Biochemist: What surface does this nanobody cover on its target, the mitochondrial glycine cleavage system H protein?

Target sequence: MALRMWASSAANALGVSCAPKSHLLPALSLSRCFSTVLDGLKYASSHEWVKHGGSVATIGITDHAQGHLGDVVFAELPEGGAVSAGKPFASVESVKATSDVNSPISGEIVEVNTKLSDSPGLLNSSPYEEGWMVKVKPSNPAELESLMGSKEYTKFCEEEDAH

Starting nanobody: EVQLVESGGGLVKPGGSLRLSCAASGFTFSIYDMAWFRQAPGKEREFVSAINVYGSTDYADSVKGRFTISRDNAKNSLYLQMNSLRAEDTAVYYCAAGTRLFANLKYHYWGQGTLVTVSS

Structural biologist: It covers a largely nonpolar patch around target A65 and L69, a loop at A85 and G86, and an acidic C-terminal helix bearing F156. Numbering is sequential along each chain, with no antibody scheme. All structures and effects on binding here are computed predictions, not measurements.

Biochemist: Each trial alters the parent sequence, the best nanobody so far. Does Y32F/F102H improve recognition?

Structural biologist: Y32 in CDR1 hydrogen-bonds to target E159, while F102 in CDR3 rests against target A65, L69 and S99. Predicted recognition worsens. No reliable pose emerges, and this pair alone cannot show which substitution is responsible.

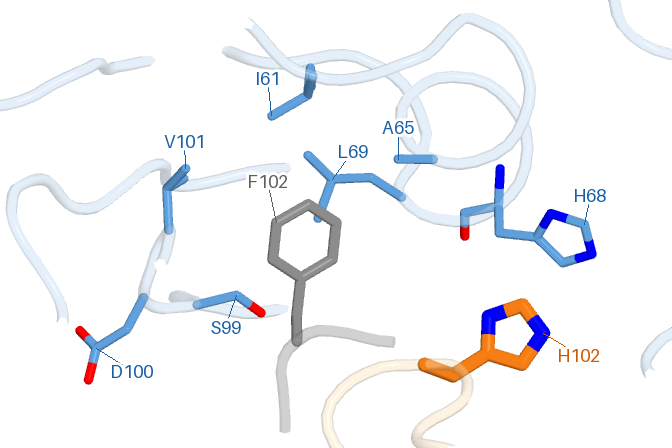
F102H overlaid on the earlier pose, with the old side chain gray, the new one orange and target residues, including A65, L69 and S99, blue. Here and below, any dashes link polar atoms that lie close in one sampled model; some don't hold up in repeat predictions, and the text doesn't count them.

Biochemist: With only F102H, at that same patch, does the nanobody hold on as well as before?

Structural biologist: No, it is predicted to hold less well, and its placement is uncertain. This substitution is harmful even with Y32 intact, probably because polar histidine suits nonpolar neighbors less than phenylalanine does.

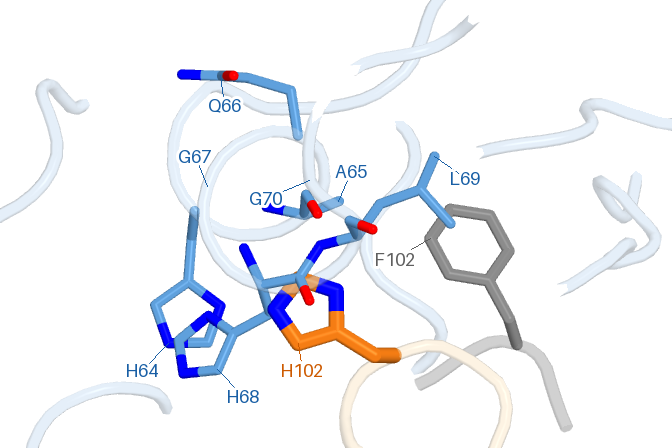
F102H overlaid on the earlier pose, near target A65, H68 and L69.

Biochemist: How would you classify the effect of I31N in CDR1?

Structural biologist: I31 lies against target M148 and F156. Predicted binding increases, so I31N enters the parent sequence. Asparagine keeps those contacts and adds a hydrogen bond to target E152. Its amide seems to suit this boundary between nonpolar and acidic surface.

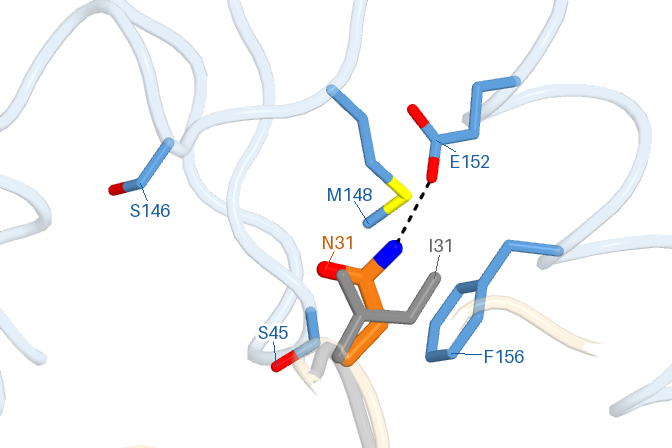
I31N beside target M148, E152 and F156.

Biochemist: Where does F102T land relative to the new parent sequence?

Structural biologist: It replaces the ring contacting target A65, L69 and S99, and lands far below in predicted binding. There is no dependable pose, but threonine is probably too short and polar to cover the patch.

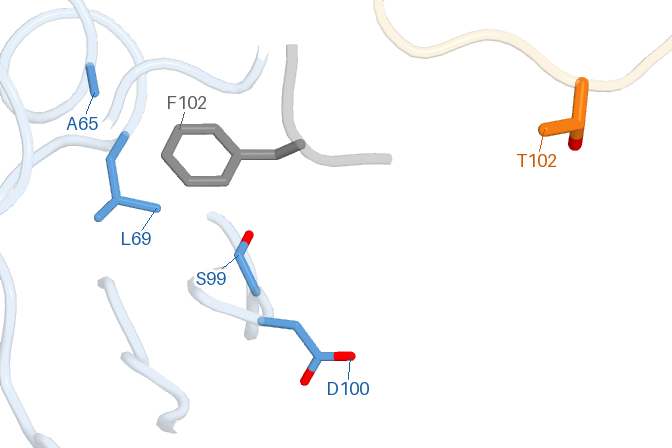
F102T overlaid on the earlier pose, near target A65, L69 and S99.

Biochemist: Does T99S/L101A in CDR3 improve recognition?

Structural biologist: T99 touches target F156 and hydrogen-bonds to E160; L101 meets target H47 and H68. Predicted recognition worsens sharply, with no clear placement. Both substitutions trim away nonpolar carbon, which may loosen the fit, though their effects cannot be separated.

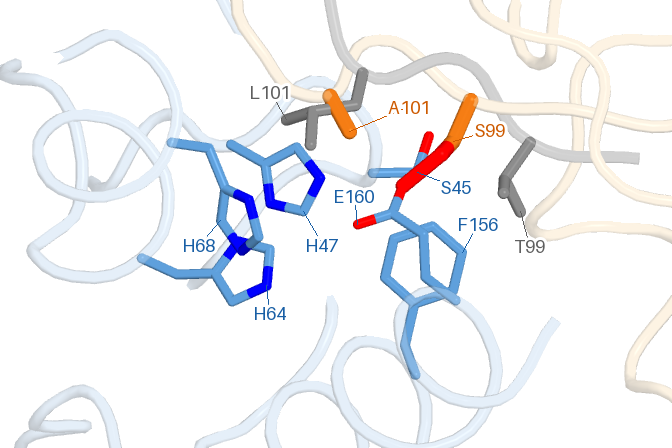
T99S/L101A with target H47, H68, F156 and E160.

Biochemist: Does the K106P variant hold on as well as the parent sequence?

Structural biologist: K106 in CDR3 leans on target H163 and hydrogen-bonds to its backbone. The predicted hold is much weaker, and the pose is unresolved. Proline cannot donate a hydrogen bond and also restricts the loop's backbone, so either change could matter.

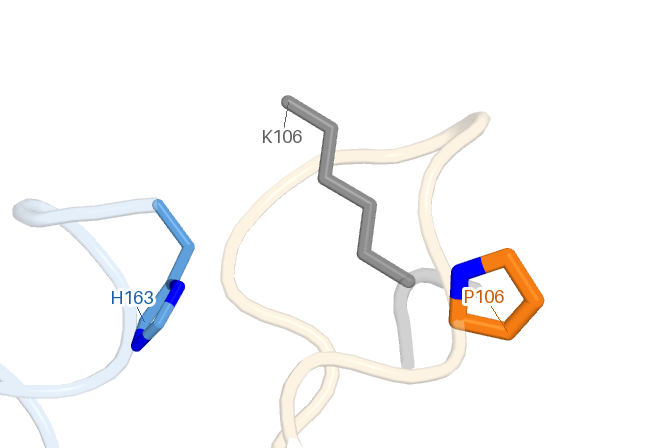
K106P overlaid on the earlier pose, near target H163.

Biochemist: Is binding increased, decreased or unchanged by V53H?

Structural biologist: V53 in CDR2 only grazes target S45. Predicted binding decreases, without a trustworthy pose. So marginal a contact does not explain the loss; perhaps the larger ring is hard to accommodate.

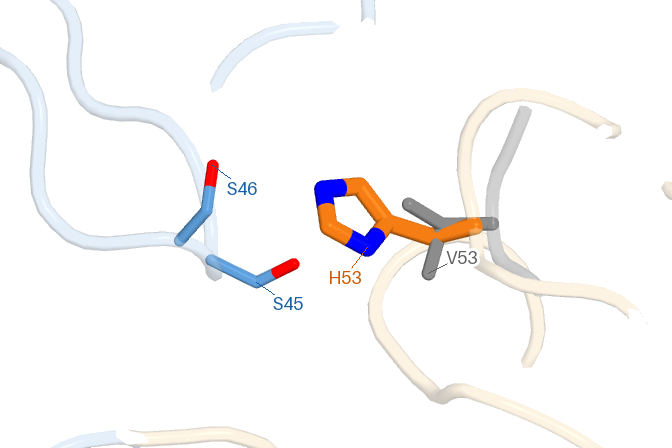
V53H beside target S45 and S46.

Biochemist: Where does F102Q fall?

Structural biologist: The parent sequence still has phenylalanine against target A65, L69 and S99, and the variant is predicted to fall far below it. Its contacts are uncertain. Glutamine reaches farther than threonine, suggesting that length cannot stand in for a flat, nonpolar ring.

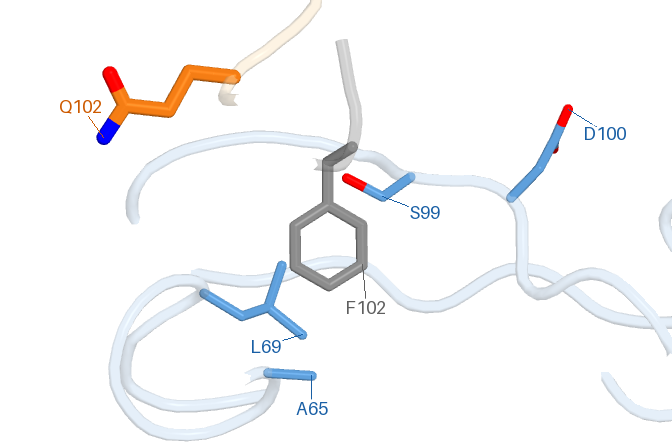
F102Q overlaid on the earlier pose, near target A65, L69 and S99.

Biochemist: Does N31S/Y32T confer better recognition?

Structural biologist: N31 contacts target M148 and F156 and hydrogen-bonds to E152. Y32 also touches target F156 and bonds to E159. Modelled recognition is far worse, with no settled pose. The shorter replacements retain polar groups but may not reach those glutamates. Neither can be blamed individually.

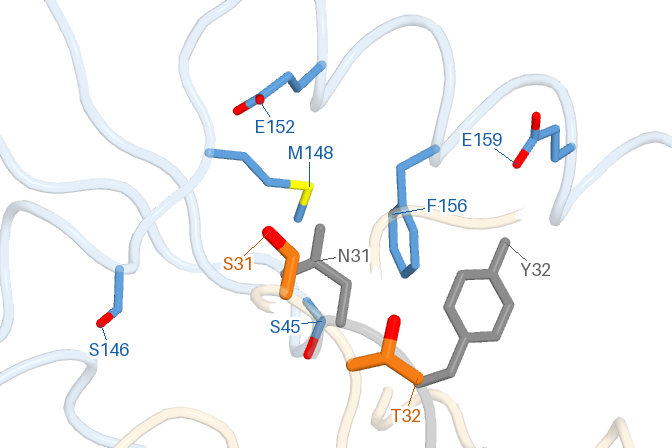
N31S/Y32T with target M148, E152, F156 and E159.

Biochemist: Does Y54T/F102Y keep its grip?

Structural biologist: Y54 in CDR2 covers target A85 and G86, while F102 meets target A65, L69 and S99. The predicted grip is much poorer, and placement is unreliable. Losing a ring at 54 or adding a hydroxyl beside the nonpolar patch could each contribute.

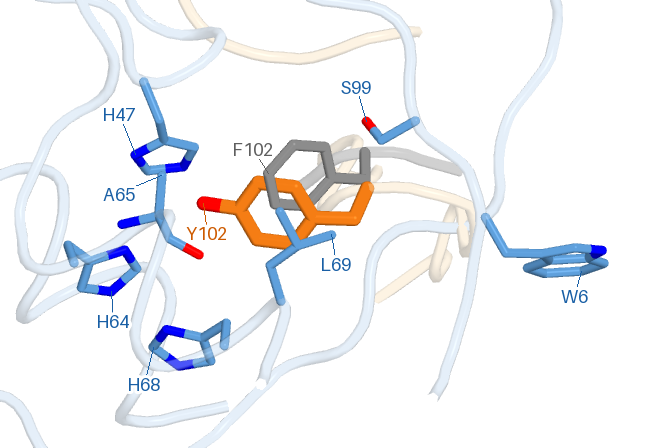
F102Y with target H47, A65, H68, L69 and S99.

Biochemist: How do you classify H108R in CDR3?

Structural biologist: H108 rests on target H163. Predicted binding increases greatly, and H108R joins I31N in the parent sequence. Arginine contacts both H163 and E160 of the target, and its long, positive side chain plausibly suits the acidic helix.

Elsewhere, binder R100 gains contact with target S46, binder L101 meets target A65, and binder F102 forms a backbone-to-backbone hydrogen bond with target S46. Binder N31 loses its bond to target E152, so the gain may reflect a broader resettling of the interface.

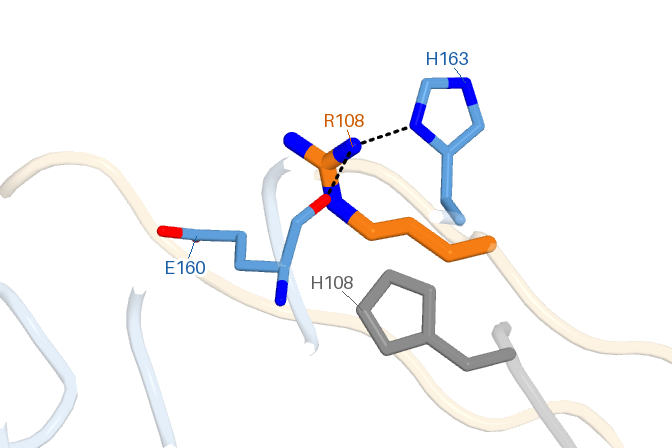
H108R beside target E160 and H163.

Biochemist: Where does Y32R land against this parent sequence?

Structural biologist: Y32 lies on target F156 and hydrogen-bonds to E159. The variant lands lower in predicted binding. Arginine still touches target F156 but trades the E159 bond for a salt bridge with E160, while binder T99 loses contact with target F156. Added charge apparently cannot make up for tyrosine's fit.

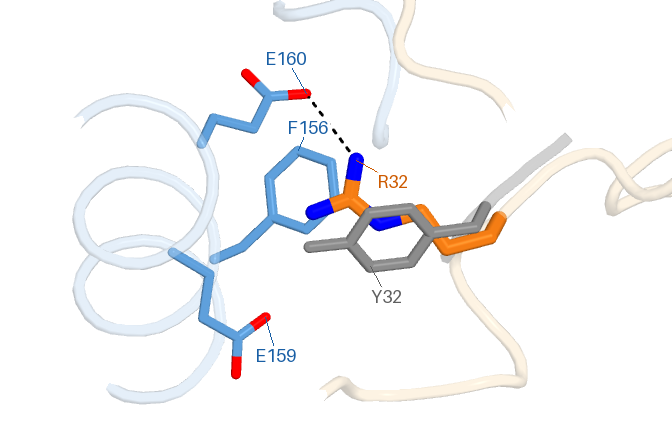
Y32R with target F156, E159 and E160.

Biochemist: Does Y54F improve recognition?

Structural biologist: Y54 sits over target A85 and G86. Predicted recognition worsens. Phenylalanine touches the same residues, so the contacts do not explain it, although the comparison suggests that the hydroxyl is useful.

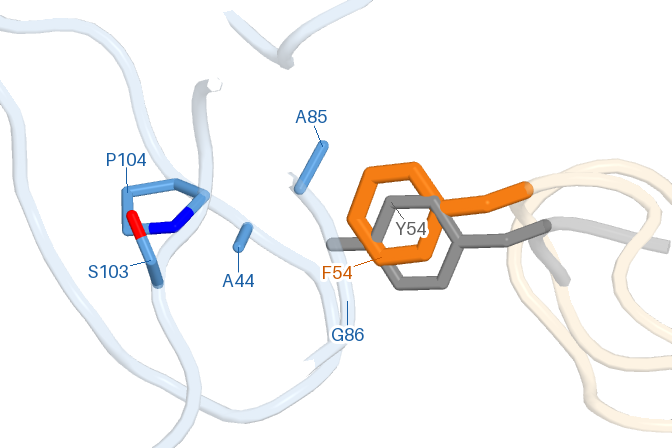
Y54F beside target A85 and G86.

Biochemist: Does L101G/F102Y hold on as well as before?

Structural biologist: L101 contacts target H47, A65 and H68. F102 now nestles among target I61, A65, L69, S99 and V101, its backbone bonded to that of S46. The variant is expected to hold far less well and has no reliable pose. Glycine removes packing surface and may loosen the loop, while tyrosine adds polarity; their shares are unknown.

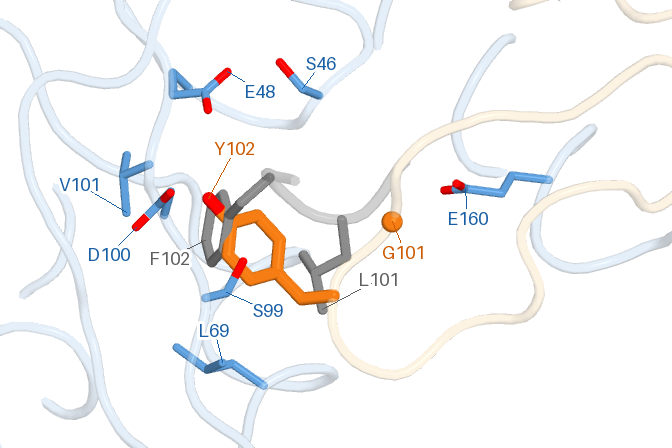
L101G/F102Y overlaid on the earlier pose, near target S46, L69, S99 and V101.

Biochemist: What is the effect of N104Y/Y109N in CDR3?

Structural biologist: N104 hydrogen-bonds to target S99, and Y109 lies against target H163. Computed binding decreases steeply, leaving the new contacts uncertain. A bulky ring may disrupt the polar contact at 104, a small amide may give up packing at 109, or both.

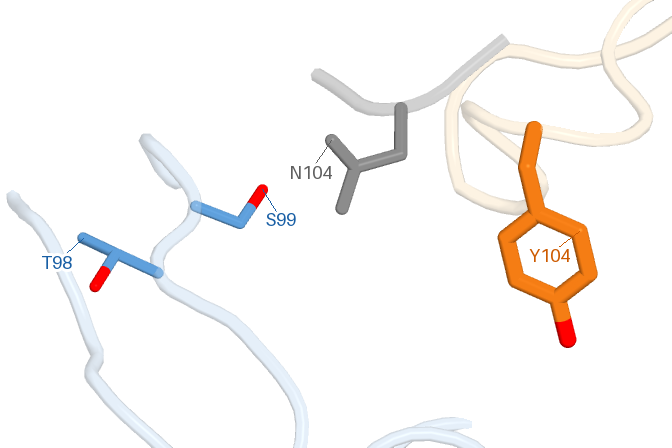
N104Y overlaid on the earlier pose, near target T98 and S99.

Biochemist: Where does Y54F/R100K rank?

Structural biologist: Y54 covers target A85 and G86, and R100 in CDR3 touches target S46. The variant is predicted to rank far below the parent sequence, with no convincing placement. Y54F alone costs less, which suggests that lysine adds to the damage despite keeping the charge, perhaps because it lacks arginine's broad, flat tip.

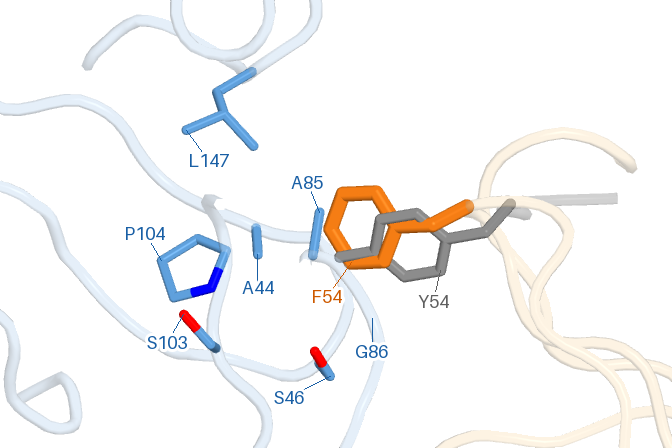
Y54F with target S46, A85 and G86.

Biochemist: Does T28S/S30R in CDR1 improve recognition?

Structural biologist: T28 just brushes target K155 and E159, and S30 has no consistent contact. Predicted recognition improves, and both substitutions are kept. S28 hydrogen-bonds to target E159 through backbone and side chain. R30 bonds to the backbone of target S146 and forms a salt bridge with E152, and binder N31 regains its own bond to that glutamate. This network probably complements the acidic helix, though neither substitution can take sole credit.

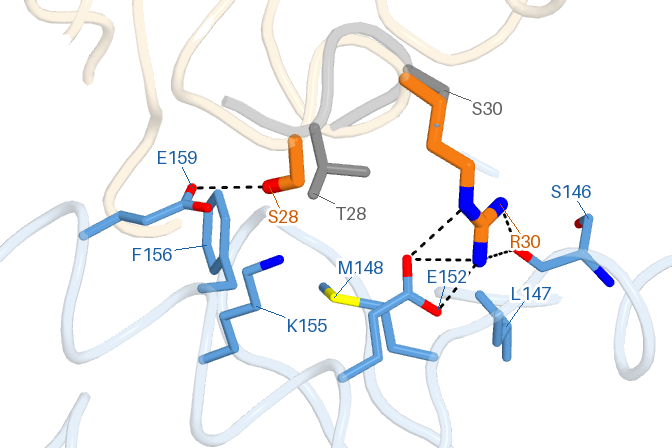
T28S/S30R with target S146, E152, K155 and E159.

Biochemist: Which design is best overall?

Structural biologist: The T28S/S30R/I31N/H108R variant, which has a confidently modelled interface and is predicted to bind far better than the start.

Its sequence: EVQLVESGGGLVKPGGSLRLSCAASGFSFRNYDMAWFRQAPGKEREFVSAINVYGSTDYADSVKGRFTISRDNAKNSLYLQMNSLRAEDTAVYYCAAGTRLFANLKYRYWGQGTLVTVSS

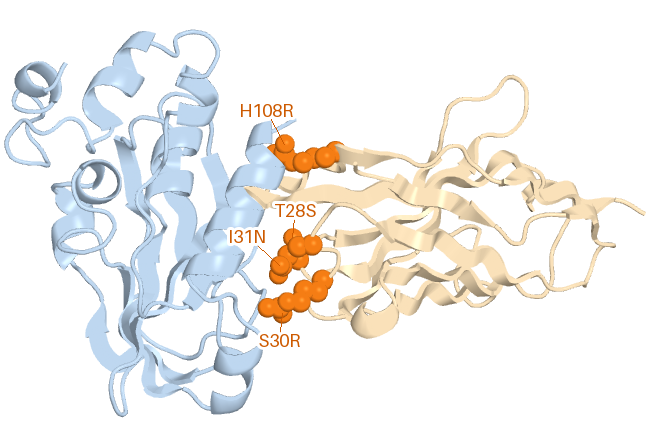
The whole final complex, with the target pale blue, the binder pale orange and side chains that differ from the start as orange spheres.

Biochemist: So what does this target want from a binder?

Structural biologist: The predictions favor phenylalanine at binder 102, against the patch around target A65 and L69, and tyrosine at binder 54, over target A85 and G86. Along the acidic helix they favor well-placed hydrogen-bond donors and positive charges: binder R30 and N31 toward target E152, binder S28 and Y32 toward target E159, and binder R108 in a salt bridge with target E160. They also support keeping binder T99, R100, L101, N104 and Y109, though that evidence, like that for S28 and R30, comes from paired substitutions.

They disfavor histidine, threonine or glutamine at binder 102, proline at 106, histidine at 53 and loss of the hydroxyl at 54. Positive charge appears to help only where it fits: at binder 32, the predictions prefer tyrosine even though arginine makes a salt bridge.